Editing a minibinder against a putative Xanthomonadales glycosyltransferase

The target is a putative glycosyltransferase of the ELM1/GtrOC1 family, from Xanthomonadales.

Target sequence: MRKCRVCGTGGGGDVDHGWVITDGAAGNERQALALAEALRIEARVLRLAPRAPWAWLAPRLALGGRLALAPAERAAFAPPWPQLAIGCGRAAALCTRLLRTLSGGRTFCVQILDPRIDTRHWDVVIAPQHDGLAGANVLTP

The site centres on a hydrophobic stretch of the target, with Pro53, Trp54, Trp56 and Leu57 in a helix and Leu61, Ala62, Leu63 and Gly64 in the following loop. Arg60 and Arg97 add positive charge nearby. The binder is a 72-residue miniprotein with three helices.

Starting sequence: DGDDFREFAREVLEEGTDSEVVREELEEGLEEVDEVLEEAEEEEDEKKKKKKKKMLREFKEALERILERLEN

All structures and binding effects here are predicted by computation, not measured in a laboratory. Each mutant is made from the running best, initially the starting design.

Problem: Binder Phe5, in helix 1, rests against target Pro53. How does the Phe5 to Gly mutant compare with the running best in predicted affinity?

Solution: It falls far short. Gly5 makes no lasting contact, and binder Val36 loses target Trp56. Glycine removes the ring and also favors helices poorly, so both packing and helix stability may suffer.

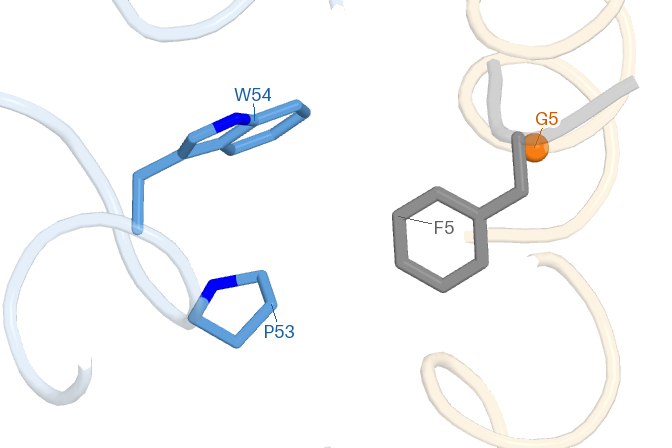
Phe5 to Gly beside target Pro53 and Trp54, with the old side chain gray, the new residue orange and target residues blue. Throughout, dashed lines are the polar contacts of just the one model drawn; the text follows the consensus of the predictions, so the two can differ.

Problem: Binder Phe59, in helix 3, nestles among target Pro53, Trp54, Leu57 and Leu61. Is the Phe59 to Met mutant predicted to bind more strongly or more weakly than the running best?

Solution: Much more weakly. The mutant cannot be placed reliably on the target. Methionine is hydrophobic too, so this patch probably depends on the shape of phenylalanine's flat, rigid ring.

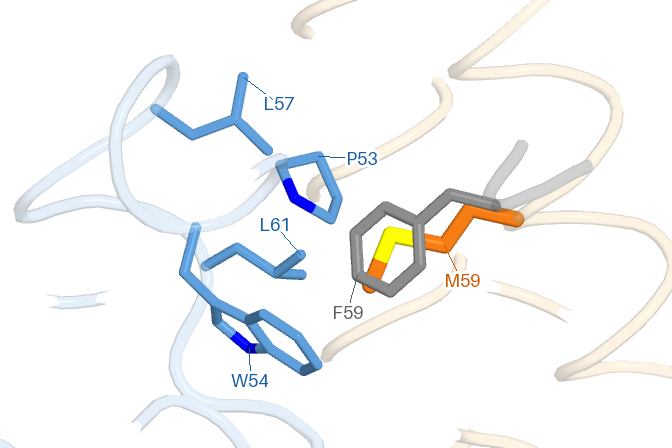
Phe59 to Met, with target Pro53, Trp54, Leu57 and Leu61.

Problem: Binder Lys50, in helix 3, has no stable contact with the target. Is predicted binding worse after Lys50 to Glu?

Solution: No, it is better, and this mutant becomes the running best. Glu50 also stays off the interface, but binder Glu35 gains a salt bridge to target Arg60. A more negative binder may suit this arginine-bearing site, though any such effect is indirect.

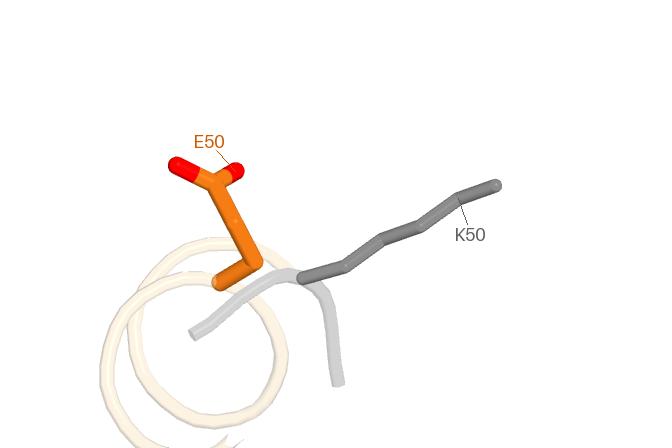
Lys50 to Glu, with no target residue near enough to draw.

Problem: Binder Val12, in helix 1, leans on target Leu63. How does the modelled affinity of the Val12 to Ser mutant compare with that of the running best?

Solution: It falls well below. Ser12 only grazes target Gly64. Binder Glu11 loses target Leu67, and binder Glu28 loses its salt bridge to target Arg60. A small polar side chain is probably a poor cover for the target's leucine.

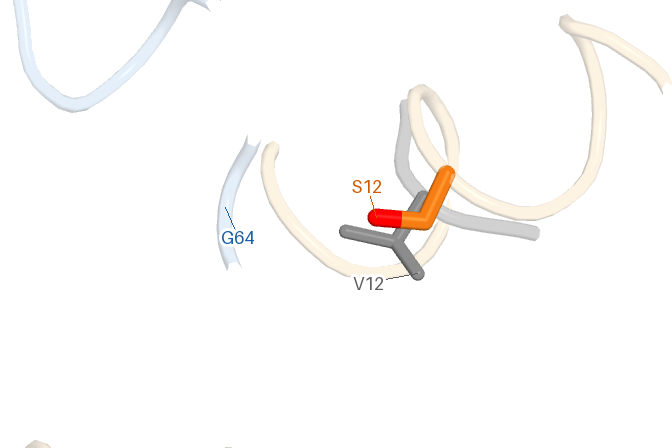
Val12 to Ser near target Gly64, with the old binder laid onto the new pose.

Problem: Binder Ala9, in helix 1, makes no lasting target contact, while Glu25, in helix 2, touches target Leu63 and pairs with Arg97. Do Ala9 to Leu and Glu25 to Gln together give stronger or weaker predicted binding?

Solution: Stronger, and both edits join Glu50 in the running best. Leu9 stays off the interface. Gln25 gives up the salt bridge, keeps target Leu63 and hydrogen bonds to the backbone of Ala62. In helix 1, binder Glu7 and Phe8 gain target Leu67, and binder Glu11 pairs with target Arg66. Binder Phe5, Phe8 and Val36 lose target Pro53, Leu63 and Trp56, respectively. Leucine may firm up the binder's fold, and a neutral amide may suit the target's loop, but neither edit can be credited alone.

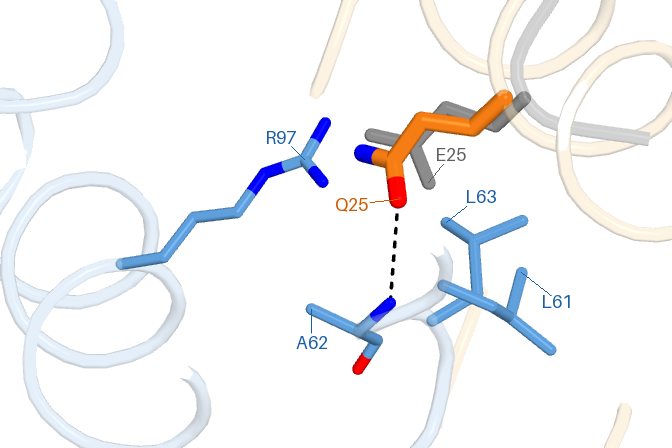
Glu25 to Gln, with target Leu61, Ala62, Leu63 and Arg97.

Problem: Binder Lys52, in helix 3, lies against target Trp56. Is the design expected to bind worse after Lys52 to Arg?

Solution: Yes, far worse, and no dependable binding arrangement emerges. The charge is unchanged, so shape may be the issue: lysine's slim chain could fit beside the tryptophan where arginine's broad tip does not.

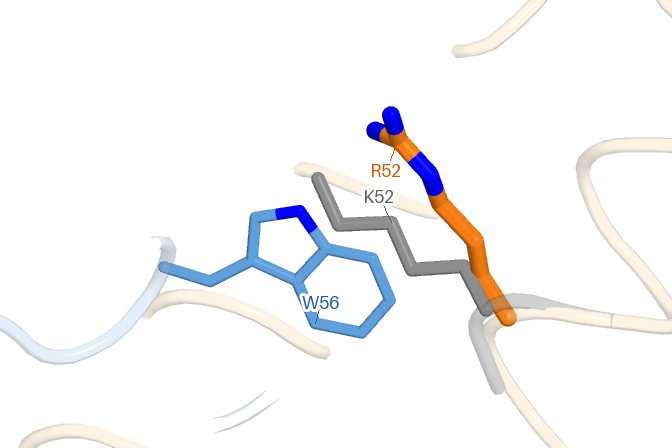
Lys52 to Arg beside target Trp56, with the mutant laid onto the earlier design's pose.

Problem: Binder Val12 contacts target Leu63, and binder Gly29, in helix 2, just brushes target Leu61. How does a mutant with Val12 to Ser and Gly29 to Ser compare with the running best in predicted affinity?

Solution: It falls far behind, and its position on the target is uncertain. Ser12 was already harmful alone in an earlier design and may be enough to explain this. The effect of Ser29 cannot be separated out.

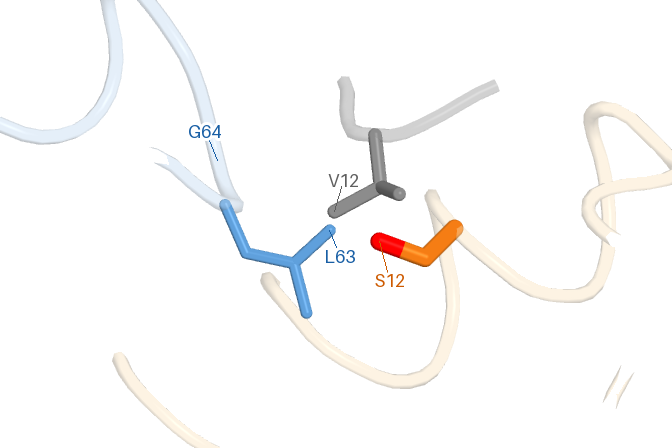
Val12 to Ser, with target Leu63 and Gly64.

Problem: The ring of binder Phe59 meets target Pro53, Trp54, Leu57 and Leu61. Is the Phe59 to Tyr mutant modelled as a stronger or weaker binder than the running best?

Solution: Far weaker. Tyr59 touches target Trp54, Leu61 and Leu63 and hydrogen bonds to the backbone of those leucines, but leaves Pro53 and Leu57. Binder Phe8 loses target Trp54, and binder Glu15 loses target Leu63 and Gly64, although new salt bridges form elsewhere. Satisfying the hydroxyl seems to pull the ring out of its hydrophobic seat.

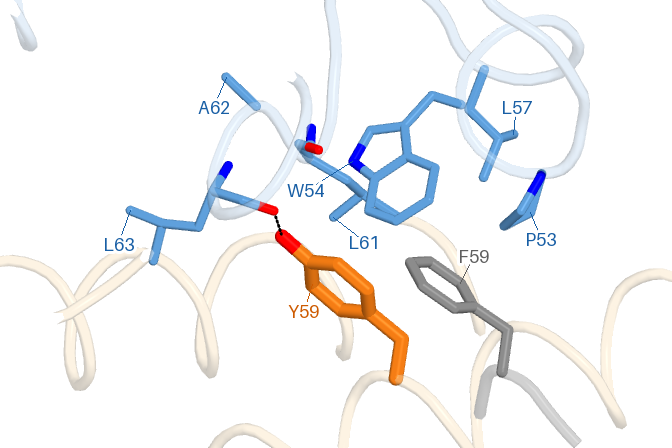
Phe59 to Tyr, with target Pro53, Trp54, Leu57, Leu61, Ala62 and Leu63.

Problem: Binder Glu7, in helix 1, rests on target Leu67. Is computed binding worse after Glu7 to Gln?

Solution: Yes, much worse, with no trustworthy placement of the binder. Glutamine is about the same size as glutamate, which suggests that the negative charge matters near this arginine-rich surface. The leucine contact alone does not explain the drop.

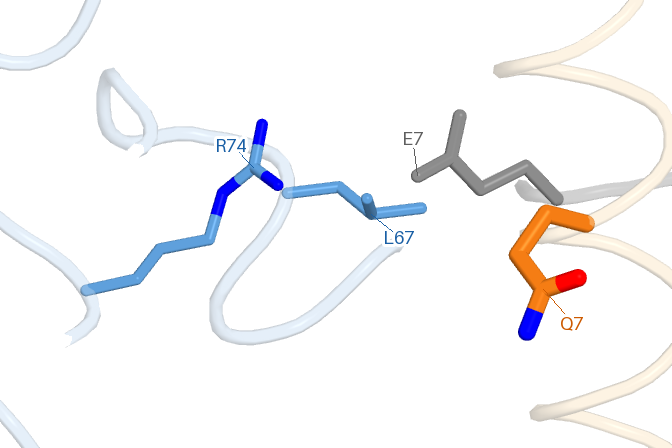
Glu7 to Gln, with target Leu67 and Arg74.

Problem: Binder Ile66, in helix 3, has no persistent contact with the target. How does the Ile66 to Val mutant measure up to the running best in predicted affinity?

Solution: It falls far short. Val66 is also off the interface, yet binder Glu11 loses its salt bridge to target Arg66, and binder Glu15 loses target Leu63 and Leu98. Binder Phe8 regains target Leu63. The smaller side chain may loosen the binder's own packing and so disturb helix 1.

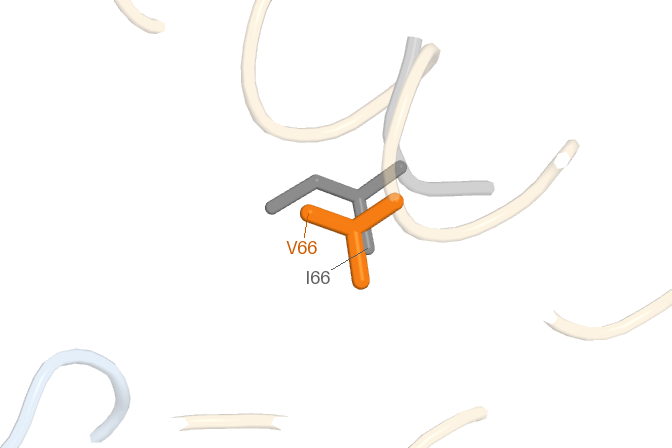
Ile66 to Val, with no target residue near enough to draw.

Problem: Binder Val33, in helix 2, sits against target Leu57. Does Val33 to Met make predicted binding stronger or weaker?

Solution: Much weaker. Met33 still touches target Leu57, as binder Leu56 now does, and binder Val36 and Glu39 reach target Arg60. However, binder Val12 and Glu15 lose target Leu63, and binder Glu11 loses target Arg66. Valine's compact nonpolar shape seems to fit here, while a longer chain may tilt the binder at the expense of helix 1.

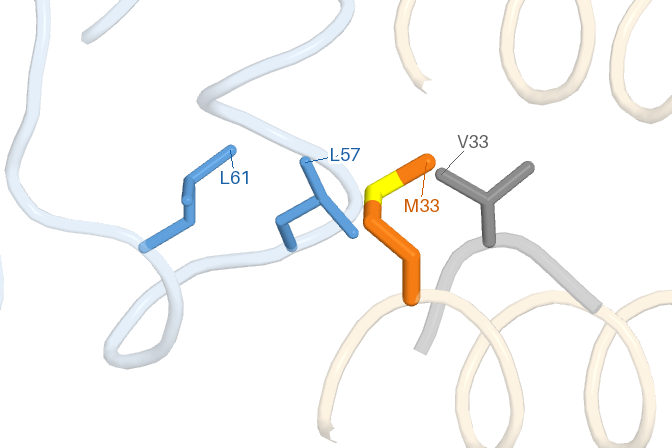
Val33 to Met, with target Leu57 and Leu61.

Problem: Binder Glu28, in helix 2, lies alongside target Arg60. Is the design predicted to bind worse after Glu28 to Trp?

Solution: Yes, by a wide margin, and the complex has no reliable geometry. The edit removes a negative charge beside the arginine and adds a bulky ring, either of which could be responsible.

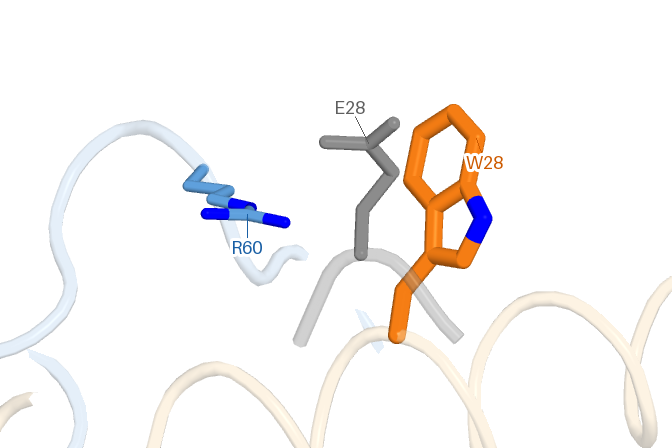
Glu28 to Trp, with target Arg60.

Problem: Binder Val12 covers target Leu63, while binder Phe59 contacts target Pro53, Trp54, Leu57 and Leu61. How does combining Val12 to Ser with Phe59 to Tyr compare with the running best in computed affinity?

Solution: It trails badly. The binder shifts on the target, with Ser12 hydrogen bonding to the backbone of target Gly64 and Tyr59 to that of target Leu63. Both touch that leucine, but Tyr59 again leaves target Pro53 and Leu57, and binder Phe8 loses target Trp54. The new hydrogen bonds apparently cannot repay the lost packing.

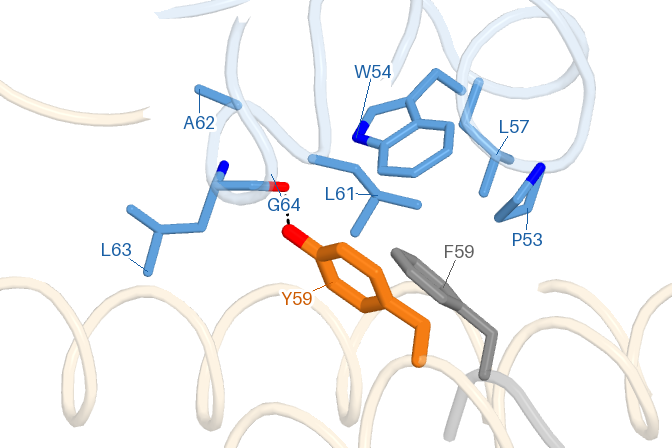
Phe59 to Tyr, with target Pro53, Trp54, Leu57, Leu61, Ala62, Leu63 and Gly64.

Problem: Binder Glu32, in helix 2, touches target Leu57 and forms a salt bridge with Arg60. Binder Phe59 fills the neighboring hydrophobic patch. Is a mutant with Glu32 to Met and Phe59 to Tyr expected to be a stronger or weaker binder?

Solution: Far weaker, with no convincing bound arrangement. Methionine cannot form the salt bridge, which may hurt, but Tyr59 is damaging alone, so the share due to Met32 is unknown.

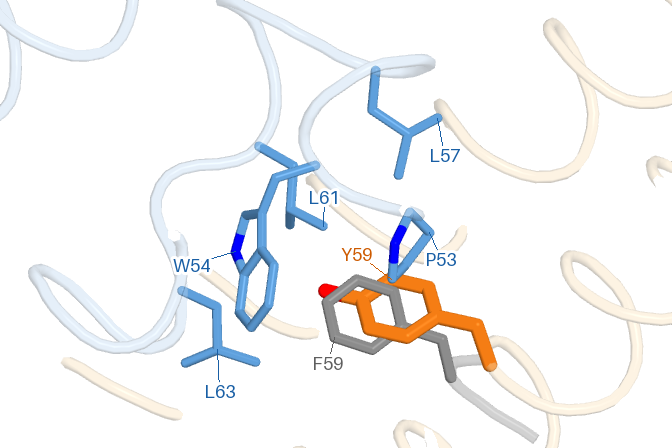
Phe59 to Tyr, with target Pro53, Trp54, Leu57, Leu61 and Leu63.

Problem: Binder Val33 offers a nonpolar surface to target Leu57. Is modelled binding worse after Val33 to Thr?

Solution: Yes, far worse. Thr33 hardly reaches the leucine. Binder Asp4 and Phe5 regain target Arg51 and Pro53, respectively, but binder Glu11 loses target Arg66 and Leu67, and binder Glu15 loses target Leu63. Threonine is shaped like valine but is polar, so this result and the methionine one suggest that both size and hydrophobicity matter here.

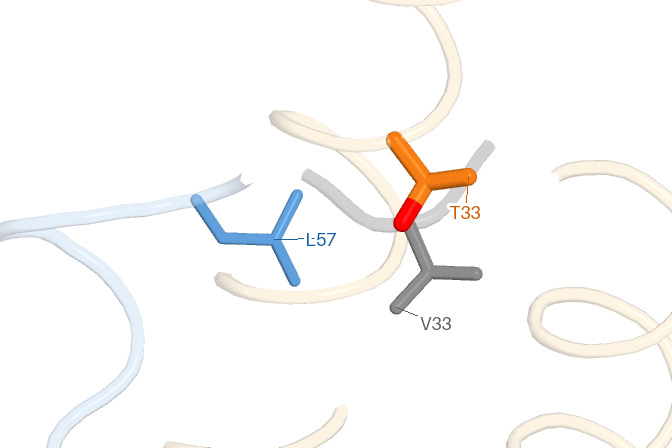
Val33 to Thr, with target Leu57.

Problem: Binder Glu31, in helix 2, forms a salt bridge with target Arg60. How does the Glu31 to Asp mutant compare with the running best in expected affinity?

Solution: It falls far below, and where it would sit is unclear. Aspartate keeps the charge but is shorter and less comfortable in a helix, so it may fail to reach the arginine or may unsettle helix 2.

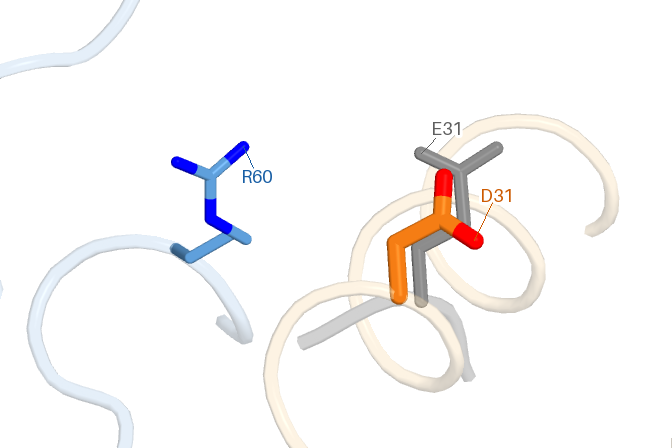
Glu31 to Asp, with target Arg60.

Problem: Binder Glu11, in helix 1, pairs with target Arg66 and touches Leu67. Is the Glu11 to Val mutant predicted to be a stronger or weaker binder than the running best?

Solution: Weaker. Val11 contacts target Gly64 and Leu67, but the salt bridge is gone. Binder Glu15 gains a hydrogen bond to the backbone of target Gly65 while losing target Leu63, Leu98 and Leu102. The added nonpolar contact probably does not make up for the charge pair and the displaced Glu15.

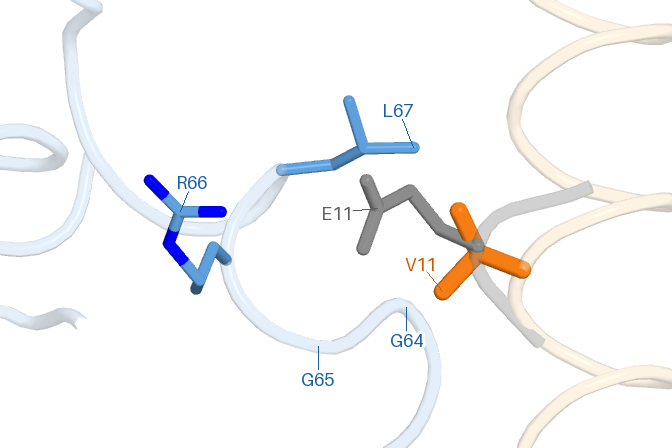
Glu11 to Val, with target Gly64, Gly65, Arg66 and Leu67.

The best design overall carries Ala9 to Leu, Glu25 to Gln and Lys50 to Glu. It is predicted to bind far better than the starting design, and its interface is modelled with confidence.

Final sequence: DGDDFREFLREVLEEGTDSEVVREQLEEGLEEVDEVLEEAEEEEDEKKKEKKKKMLREFKEALERILERLEN

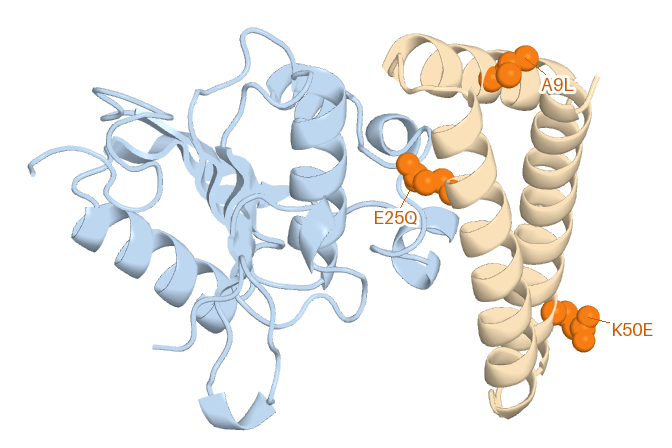
The whole final complex, with the target pale blue, the binder pale orange and the side chains that differ from the start as orange spheres.

The predictions favor a closely fitted hydrophobic centre. On the binder, that means phenylalanine at position 59 for target Pro53, Trp54, Leu57 and Leu61, valine at 33 for target Leu57, valine at 12 for target Leu63, and lysine at 52 along target Trp56. Binder Phe8 adds contact with target Trp54 and Leu67.

Around that centre they favor glutamates, at binder positions 28, 31, 32 and 35 near target Arg60, at 11 near target Arg66 and at 7 near target Leu67, although 32 and 35 are never edited alone. Binder Gln25, against the target's loop backbone, is favored in combination with Leu9. Away from the interface, binder Glu50 and Ile66 are preferred.

The predictions argue against glycine at binder position 5, hydroxyl groups at 12, 33 or 59, methionine at 33 or 59, and loss of the acids at 7, 11 or 28. Even swaps that look conservative, such as Lys52 to Arg, Glu31 to Asp and Ile66 to Val, carry large predicted costs and are best avoided.